# Substitutions in an antibody Fv against a molybdopterin synthase sulfur carrier subunit

The target is the molybdopterin synthase sulfur carrier subunit from Phycisphaerae.

Target sequence: MKVDVLLFAQLADAVGARSLSVDMADGATVDDVMTRLAETHEPIRVMRETIAVALDERYVGEGTRVRDGCTLALIPPVSGG

Starting Fv, with heavy and light chains each numbered sequentially: VH: EVQLVESGGGLVQPGGSLRLSCAASGYTGSNDYLNWVRQAPGKGLEWVGDIYPALGYTNYNQNFKDRFTISRDKSKNTAYLQMNSLRAEDTAVYYCARMTATIINNEYPDYWGQGTLVTVSS VL: DIQMTQSPSSLSASVGDRVTITCRASESVSDESRNHLNWFQQKPGKAPKLLIYSASSLQSGVPSRFSGSGSGTDFTLTISSLQPEDFATYYCHQYLKTEAAFGQGTKVEIK

All structures and outcomes here are computed predictions, not experimental measurements.

## 1. Heavy Ser30→Asn

Q: Heavy Ser30, in CDR-H1, only grazes target Glu57. Is Ser30→Asn bad news for binding?

A: No, the predicted news is neutral, and the starting design remains the parent, the design on which the next variant is built. Asparagine also just grazes Glu57, while small CDR-H3 contacts with target Asp4 and Gly69 lapse. The longer polar side chain seems to find nothing new to hold.

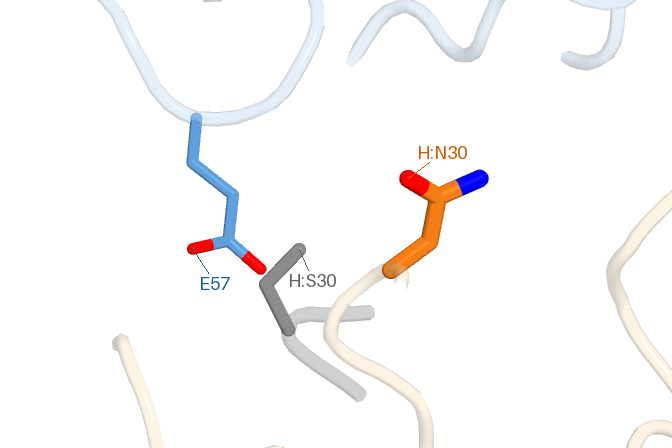
Heavy Ser30→Asn beside target Glu57, with the old side chain in gray, the new one in orange and the target in blue. In every panel, a dashed line is a polar contact in that particular model; the description keeps to bonds found in a majority of the models.

## 2. Heavy Tyr57→Ile

Q: Heavy Tyr57, in CDR-H2, rests against target Phe8 and Ala9. Does Tyr57→Ile leave the target more firmly bound?

A: No, less firmly in the model, so tyrosine stays. Isoleucine reaches Phe8 but not Ala9, and the light chain loses contacts with target Ala12 and Leu20, although heavy Tyr33 gains one with target Arg18. A broad ring probably covers this target loop better than a shorter, branched side chain can.

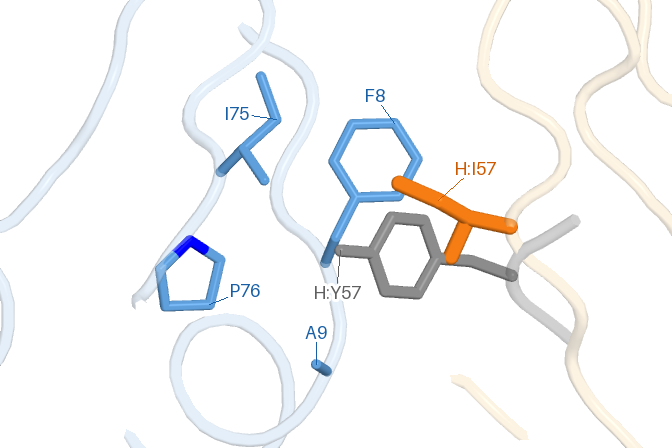
Heavy Tyr57→Ile with target Phe8, Ala9, Ile75 and Pro76.

## 3. Heavy Leu55→Phe

Q: Heavy Leu55, also in CDR-H2, lies against target Phe8 and Ile75. What does Leu55→Phe do to complex formation?

A: Complex formation is predicted to be favored, and this variant becomes the parent. Phenylalanine keeps both partners and adds target Ala54, Glu57, Tyr59 and Ala73. The larger ring appears to fill a mostly hydrophobic patch that leucine only partly covers, outweighing the loss of contact between light His36 and target Ser19.

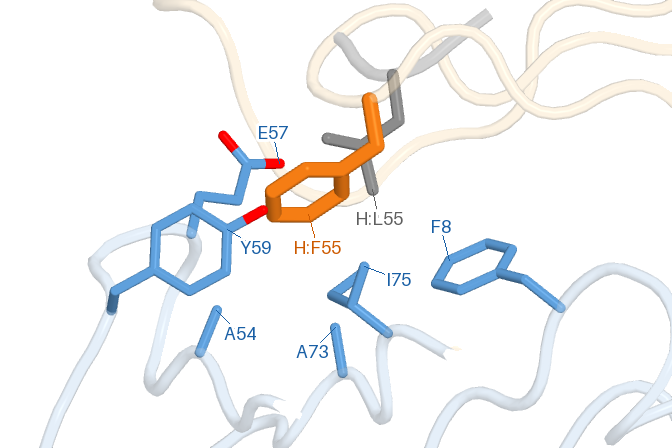
Heavy Leu55→Phe among target Phe8, Ala54, Glu57, Tyr59, Ala73 and Ile75.

## 4. Light Lys97→Gln

Q: Light Lys97, in CDR-L3, hydrogen-bonds through its backbone to target Arg18. With Lys97→Gln, is binding tightened or loosened?

A: Neither, by the look of the prediction, and the parent is unchanged. Glutamine makes the same backbone bond, which suggests that the positive charge of lysine is dispensable here.

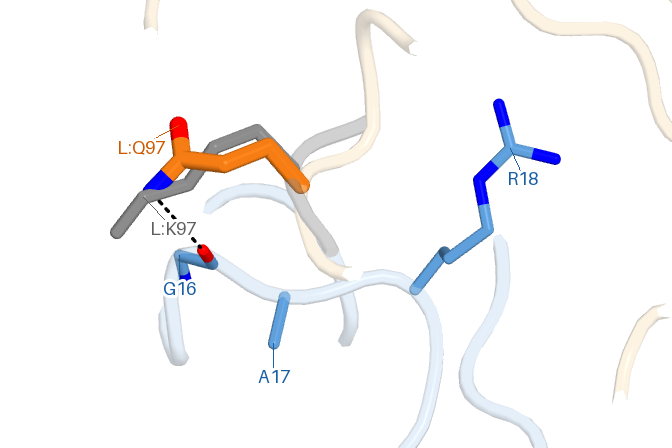
Light Lys97→Gln with target Gly16, Ala17 and Arg18.

## 5. Light Ala55→Gly

Q: Light Ala55, in CDR-L2, has no lasting contact with the target. Does Ala55→Gly spell trouble for binding?

A: No, good news: predicted binding rises, and glycine is carried forward. It has no lasting target contact either, so the contacts do not explain the gain. Removing the methyl group might let neighboring loops settle differently, but that is conjecture.

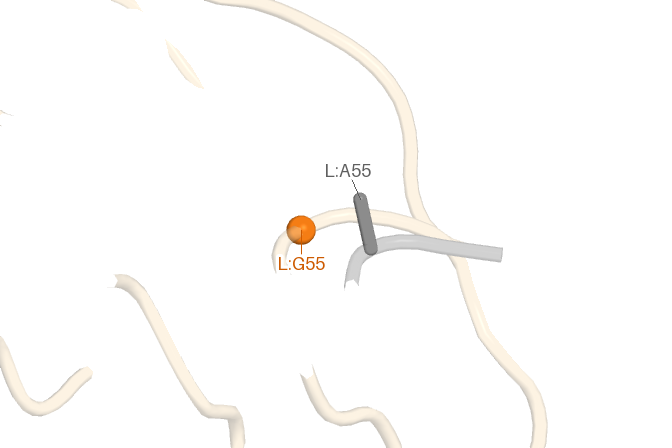
Light Ala55→Gly, with no target residue near enough to be drawn.

## 6. Heavy Ala101→Pro / light Asp31→Asn

Q: Heavy Ala101, in CDR-H3, brushes target Ser19, and light Asp31, in CDR-L1, brushes target Ser19 and Leu20. Is the target held more firmly with heavy Ala101→Pro / light Asp31→Asn?

A: Yes, more firmly according to the computation, and both substitutions join the parent. Proline makes no stable target contact, and asparagine only skims target Ala17, Ser19 and Leu20. The gains lie elsewhere: heavy Asn31 hydrogen-bonds to target Glu57 while leaving target Thr71, light Glu32 bonds to target His41, and light Ser33 meets target Leu20.

Proline may stiffen CDR-H3, and removing a charge may help CDR-L1 reseat itself. Because the substitutions arrive together, neither can take the credit alone.

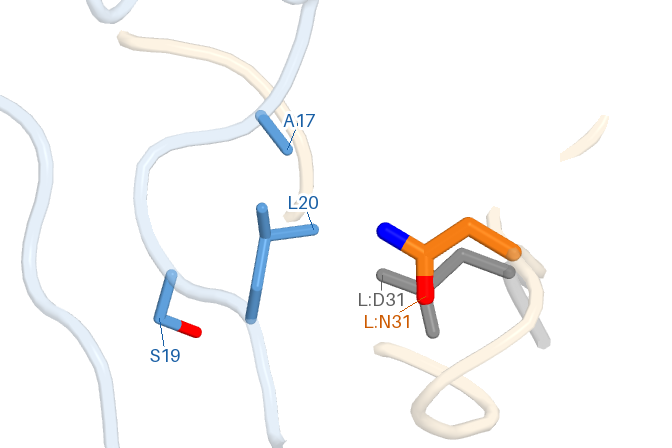
Light Asp31→Asn with target Ala17, Ser19 and Leu20.

## 7. Light Ser57→Thr / Ala100→Leu

Q: Light Ser57, in CDR-L2, makes no persistent target contact, and light Ala100, in CDR-L3, just reaches target Arg18. How does complex formation respond to Ser57→Thr / Ala100→Leu?

A: It is predicted to be essentially unaffected, so neither substitution is kept. Threonine still finds no partner, while leucine settles against Arg18. Extra nonpolar contact with this already engaged arginine seems to be worth little.

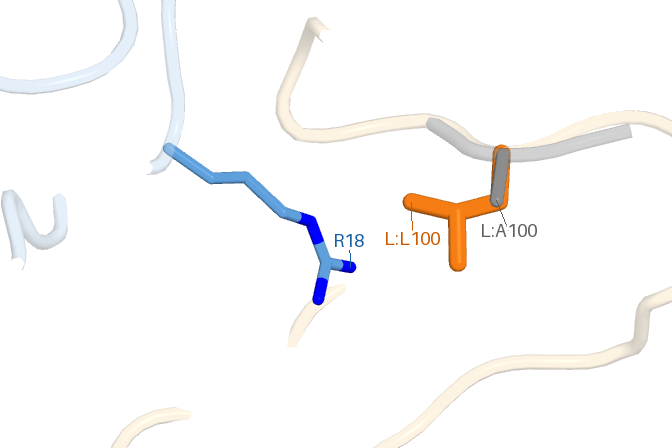
Light Ala100→Leu beside target Arg18.

## 8. Light Lys97→Glu

Q: Light Lys97 still holds target Arg18 through its backbone. Does the charge reversal Lys97→Glu tighten binding or loosen it?

A: It loosens it, going by the model, and lysine stays. The backbone bond survives, but glutamate forms no salt bridge with Arg18. Elsewhere, heavy Asn31 loses its hydrogen bond to target Glu57, and CDR-H3 gains contacts with target Asp4 and Gly69.

Since neutral glutamine is tolerated here, the added negative charge is a likelier cause than the missing positive one. It may be unwelcome near target Asp13, which bonds to the adjacent light Thr98.

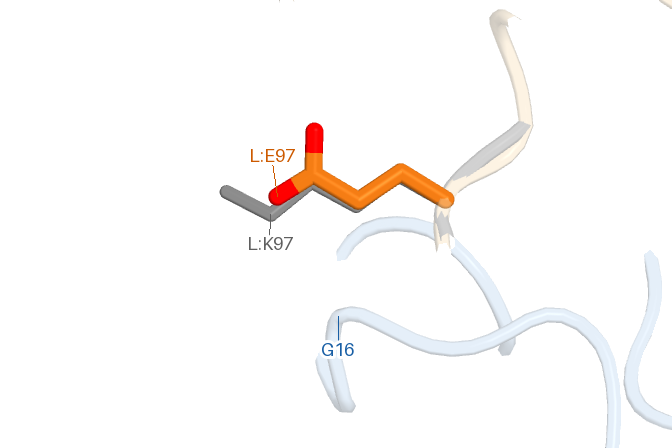
Light Lys97→Glu beside target Gly16.

## 9. Heavy Asp50→Gln / light Lys97→Gln

Q: Heavy Asp50, in CDR-H2, forms a salt bridge with target Arg18, the same residue that the backbone of light Lys97 holds. Is heavy Asp50→Gln / light Lys97→Gln bad news for binding?

A: Yes, predicted binding suffers badly, and the parent stands. Heavy Gln50 offers Arg18 a hydrogen bond in place of the salt bridge, and light Gln97 only brushes target Gly16 and Arg18. The backbone bonds from light positions 97 and 98 to Arg18 disappear, though one from light Tyr95 appears.

Lys97→Gln alone is neutral in an earlier parent, so suspicion falls on losing Asp50, whose charge may position the arginine for CDR-L3. Asp50→Gln is not tested alone, however, and a joint effect remains possible.

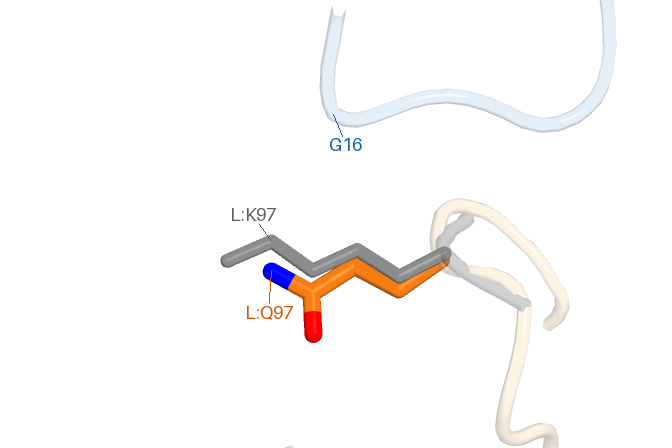
Light Lys97→Gln beside target Gly16.

## 10. Heavy Thr102→Arg

Q: Heavy Thr102, in CDR-H3, makes glancing contact with target Asp4. Does Thr102→Arg give a firmer hold than the parent has?

A: No, the computed hold is about as firm, and threonine is retained. Arginine makes a salt bridge with Asp4 and a hydrogen bond with target Thr71, while heavy Asn31 loses its bond to target Glu57. Light Arg34 already pairs with Asp4 in the parent, so a second arginine may only just repay the cost of shedding water and fixing a flexible side chain.

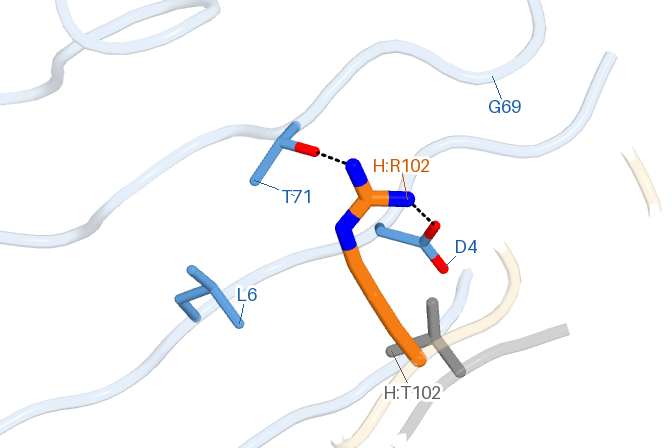
Heavy Thr102→Arg with target Asp4, Leu6, Gly69 and Thr71.

## 11. Light Ser33→Gly

Q: Light Ser33, in CDR-L1, sits against target Leu20 and Ser21 and hydrogen-bonds to the backbone of Ser21. What would you expect Ser33→Gly to do to complex formation?

A: The prediction leaves it about the same, and serine stays. Glycine keeps none of those contacts. Light Arg34 also gives up its salt bridge to target Asp4 and its bond to target Ser19, and leans on target Ser21. The contacts do not explain why so much loss costs so little, though these polar groups may be nearly as well satisfied by water.

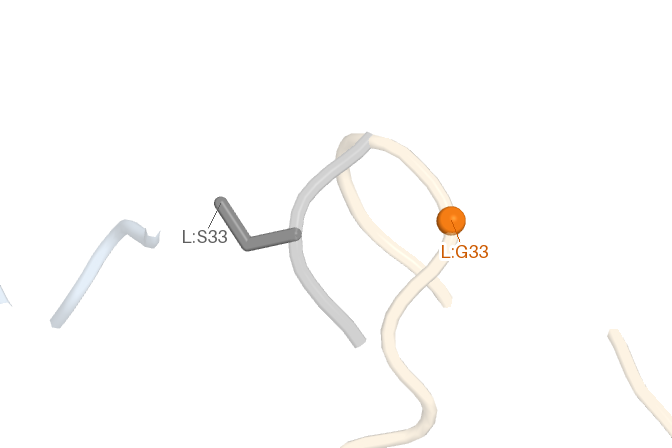
Light Ser33→Gly, with the old binder laid onto the new pose and no target residue near enough to be drawn.

## 12. Heavy Asn31→Phe

Q: Heavy Asn31, in CDR-H1, lies against target Glu57 and hydrogen-bonds to it. Is binding tighter or looser with Asn31→Phe?

A: Seemingly neither, as modelled, so the parent carries on. Phenylalanine loses the bond and scarcely reaches Glu57. That bond therefore looks dispensable, perhaps because heavy Tyr52 also bonds to the same glutamate.

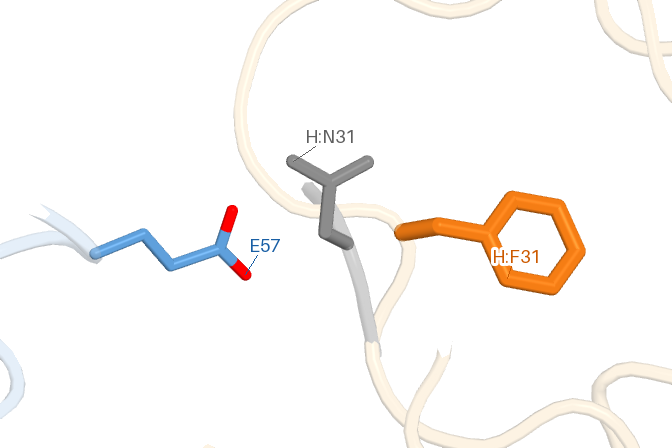
Heavy Asn31→Phe beside target Glu57.

## 13. Light Tyr95→Ile

Q: Light Tyr95, in CDR-L3, has only marginal contact with target Arg18. Does Tyr95→Ile hurt binding?

A: No, the predicted effect is neutral, and the substitution is not adopted. Isoleucine fits more closely against Arg18, while light Thr98 loses its hydrogen bond to target Asp13. The changes may cancel, or both may be minor.

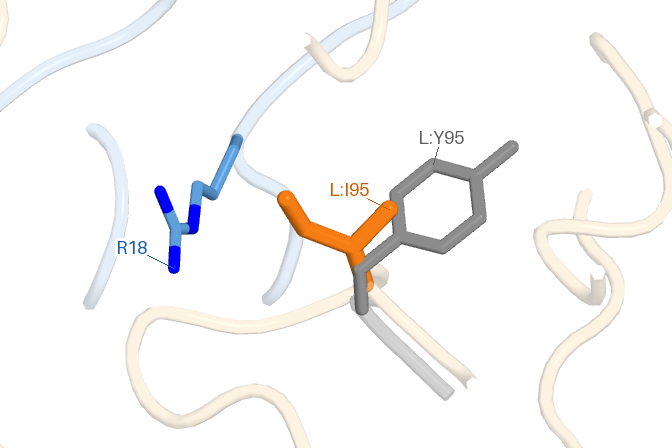
Light Tyr95→Ile beside target Arg18.

## 14. Heavy Phe55→Gln

Q: Heavy Phe55 touches target Phe8, Ala54, Glu57, Tyr59, Ala73 and Ile75. Does Phe55→Gln leave the target bound more firmly?

A: No, far less firmly in the prediction, and phenylalanine stays. Glutamine hydrogen-bonds to Tyr59 but keeps close packing only with Ile75. Heavy Asn31 and Tyr52 both lose their bonds to Glu57, which picks up the backbone of heavy Ser30 instead.

Phenylalanine thus outperforms both leucine and glutamine at this position. The likely lesson is that the patch rewards broad nonpolar coverage, which a hydrogen bond cannot replace.

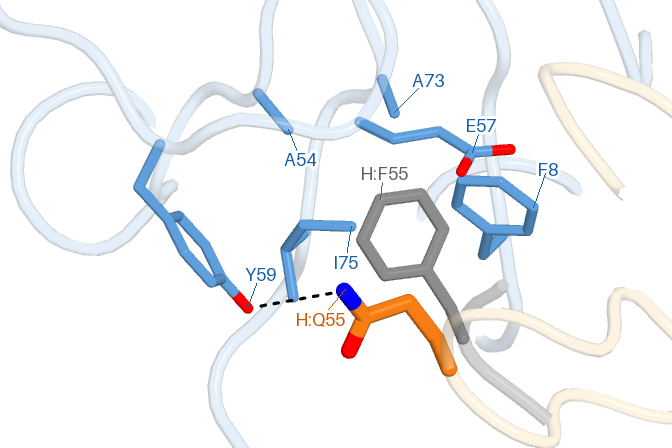
Heavy Phe55→Gln among target Phe8, Ala54, Glu57, Tyr59, Ala73 and Ile75.

## 15. Heavy Tyr33→Trp

Q: Heavy Tyr33, in CDR-H1, leans on target Phe8. What is your forecast for complex formation with Tyr33→Trp?

A: It is predicted to be largely unaffected, and tyrosine is kept. Tryptophan also leans on Phe8. Heavy Ile103 and Ile104 gain contacts with target Asp4 and Ser21, respectively, while heavy Phe55 loses target Tyr59. Either aromatic side chain seems sufficient here.

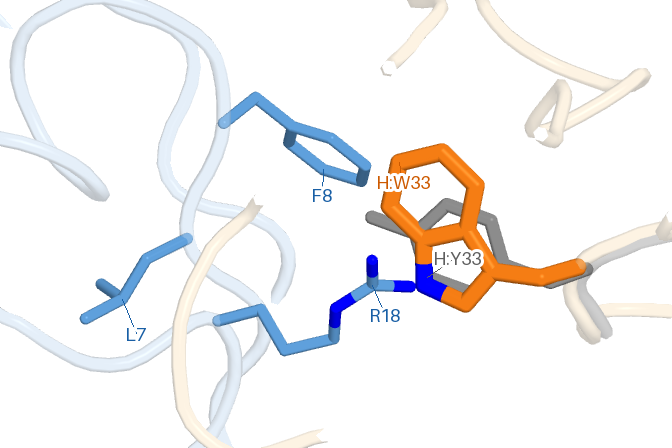
Heavy Tyr33→Trp with target Leu7, Phe8 and Arg18.

## The resulting design and what the target wants

The best design is variant 6, which carries heavy Leu55→Phe / Ala101→Pro and light Asp31→Asn / Ala55→Gly. It is predicted to bind far better than the starting Fv, and its interface is modelled with confidence.

Final sequence: VH: EVQLVESGGGLVQPGGSLRLSCAASGYTGSNDYLNWVRQAPGKGLEWVGDIYPAFGYTNYNQNFKDRFTISRDKSKNTAYLQMNSLRAEDTAVYYCARMTPTIINNEYPDYWGQGTLVTVSS VL: DIQMTQSPSSLSASVGDRVTITCRASESVSNESRNHLNWFQQKPGKAPKLLIYSGSSLQSGVPSRFSGSGSGTDFTLTISSLQPEDFATYYCHQYLKTEAAFGQGTKVEIK

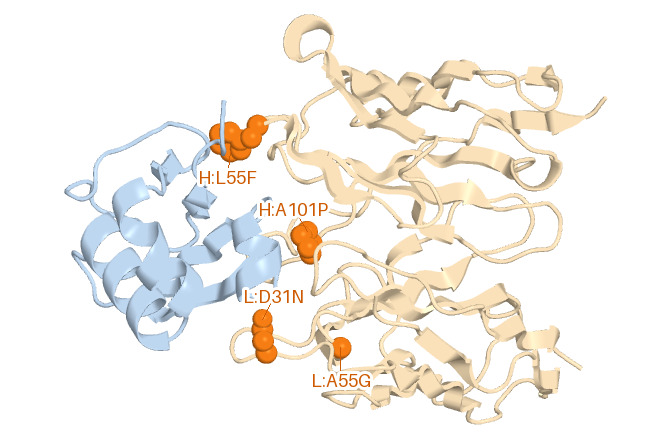
The whole final complex, with the target in pale blue, the binder in pale orange and the side chains that differ from the start as orange spheres.

The predictions favor aromatic coverage of the hydrophobic surface around target Phe8 and Ile75. CDR-H2 supplies it best with phenylalanine at heavy 55 and tyrosine at heavy 57, while heavy Tyr33 and Tyr52 also meet Phe8. They also favor a secure hold on target Arg18, apparently through an acidic side chain at heavy 50 together with backbone hydrogen bonds from light 96 to 98.

Away from these anchors, the predictions favor glycine at light 55 and the pairing of heavy Pro101 with light Asn31, whose benefits are probably indirect. Additional contact does not reliably help: a salt bridge from heavy 102, or closer packing against target Arg18 from light 95 or 100, brings no clear computed gain.

The changes to avoid, on these predictions, are a smaller or polar side chain at heavy 55, isoleucine in place of the ring at heavy 57, a negative charge at light 97 and, most likely, loss of the negative charge at heavy 50.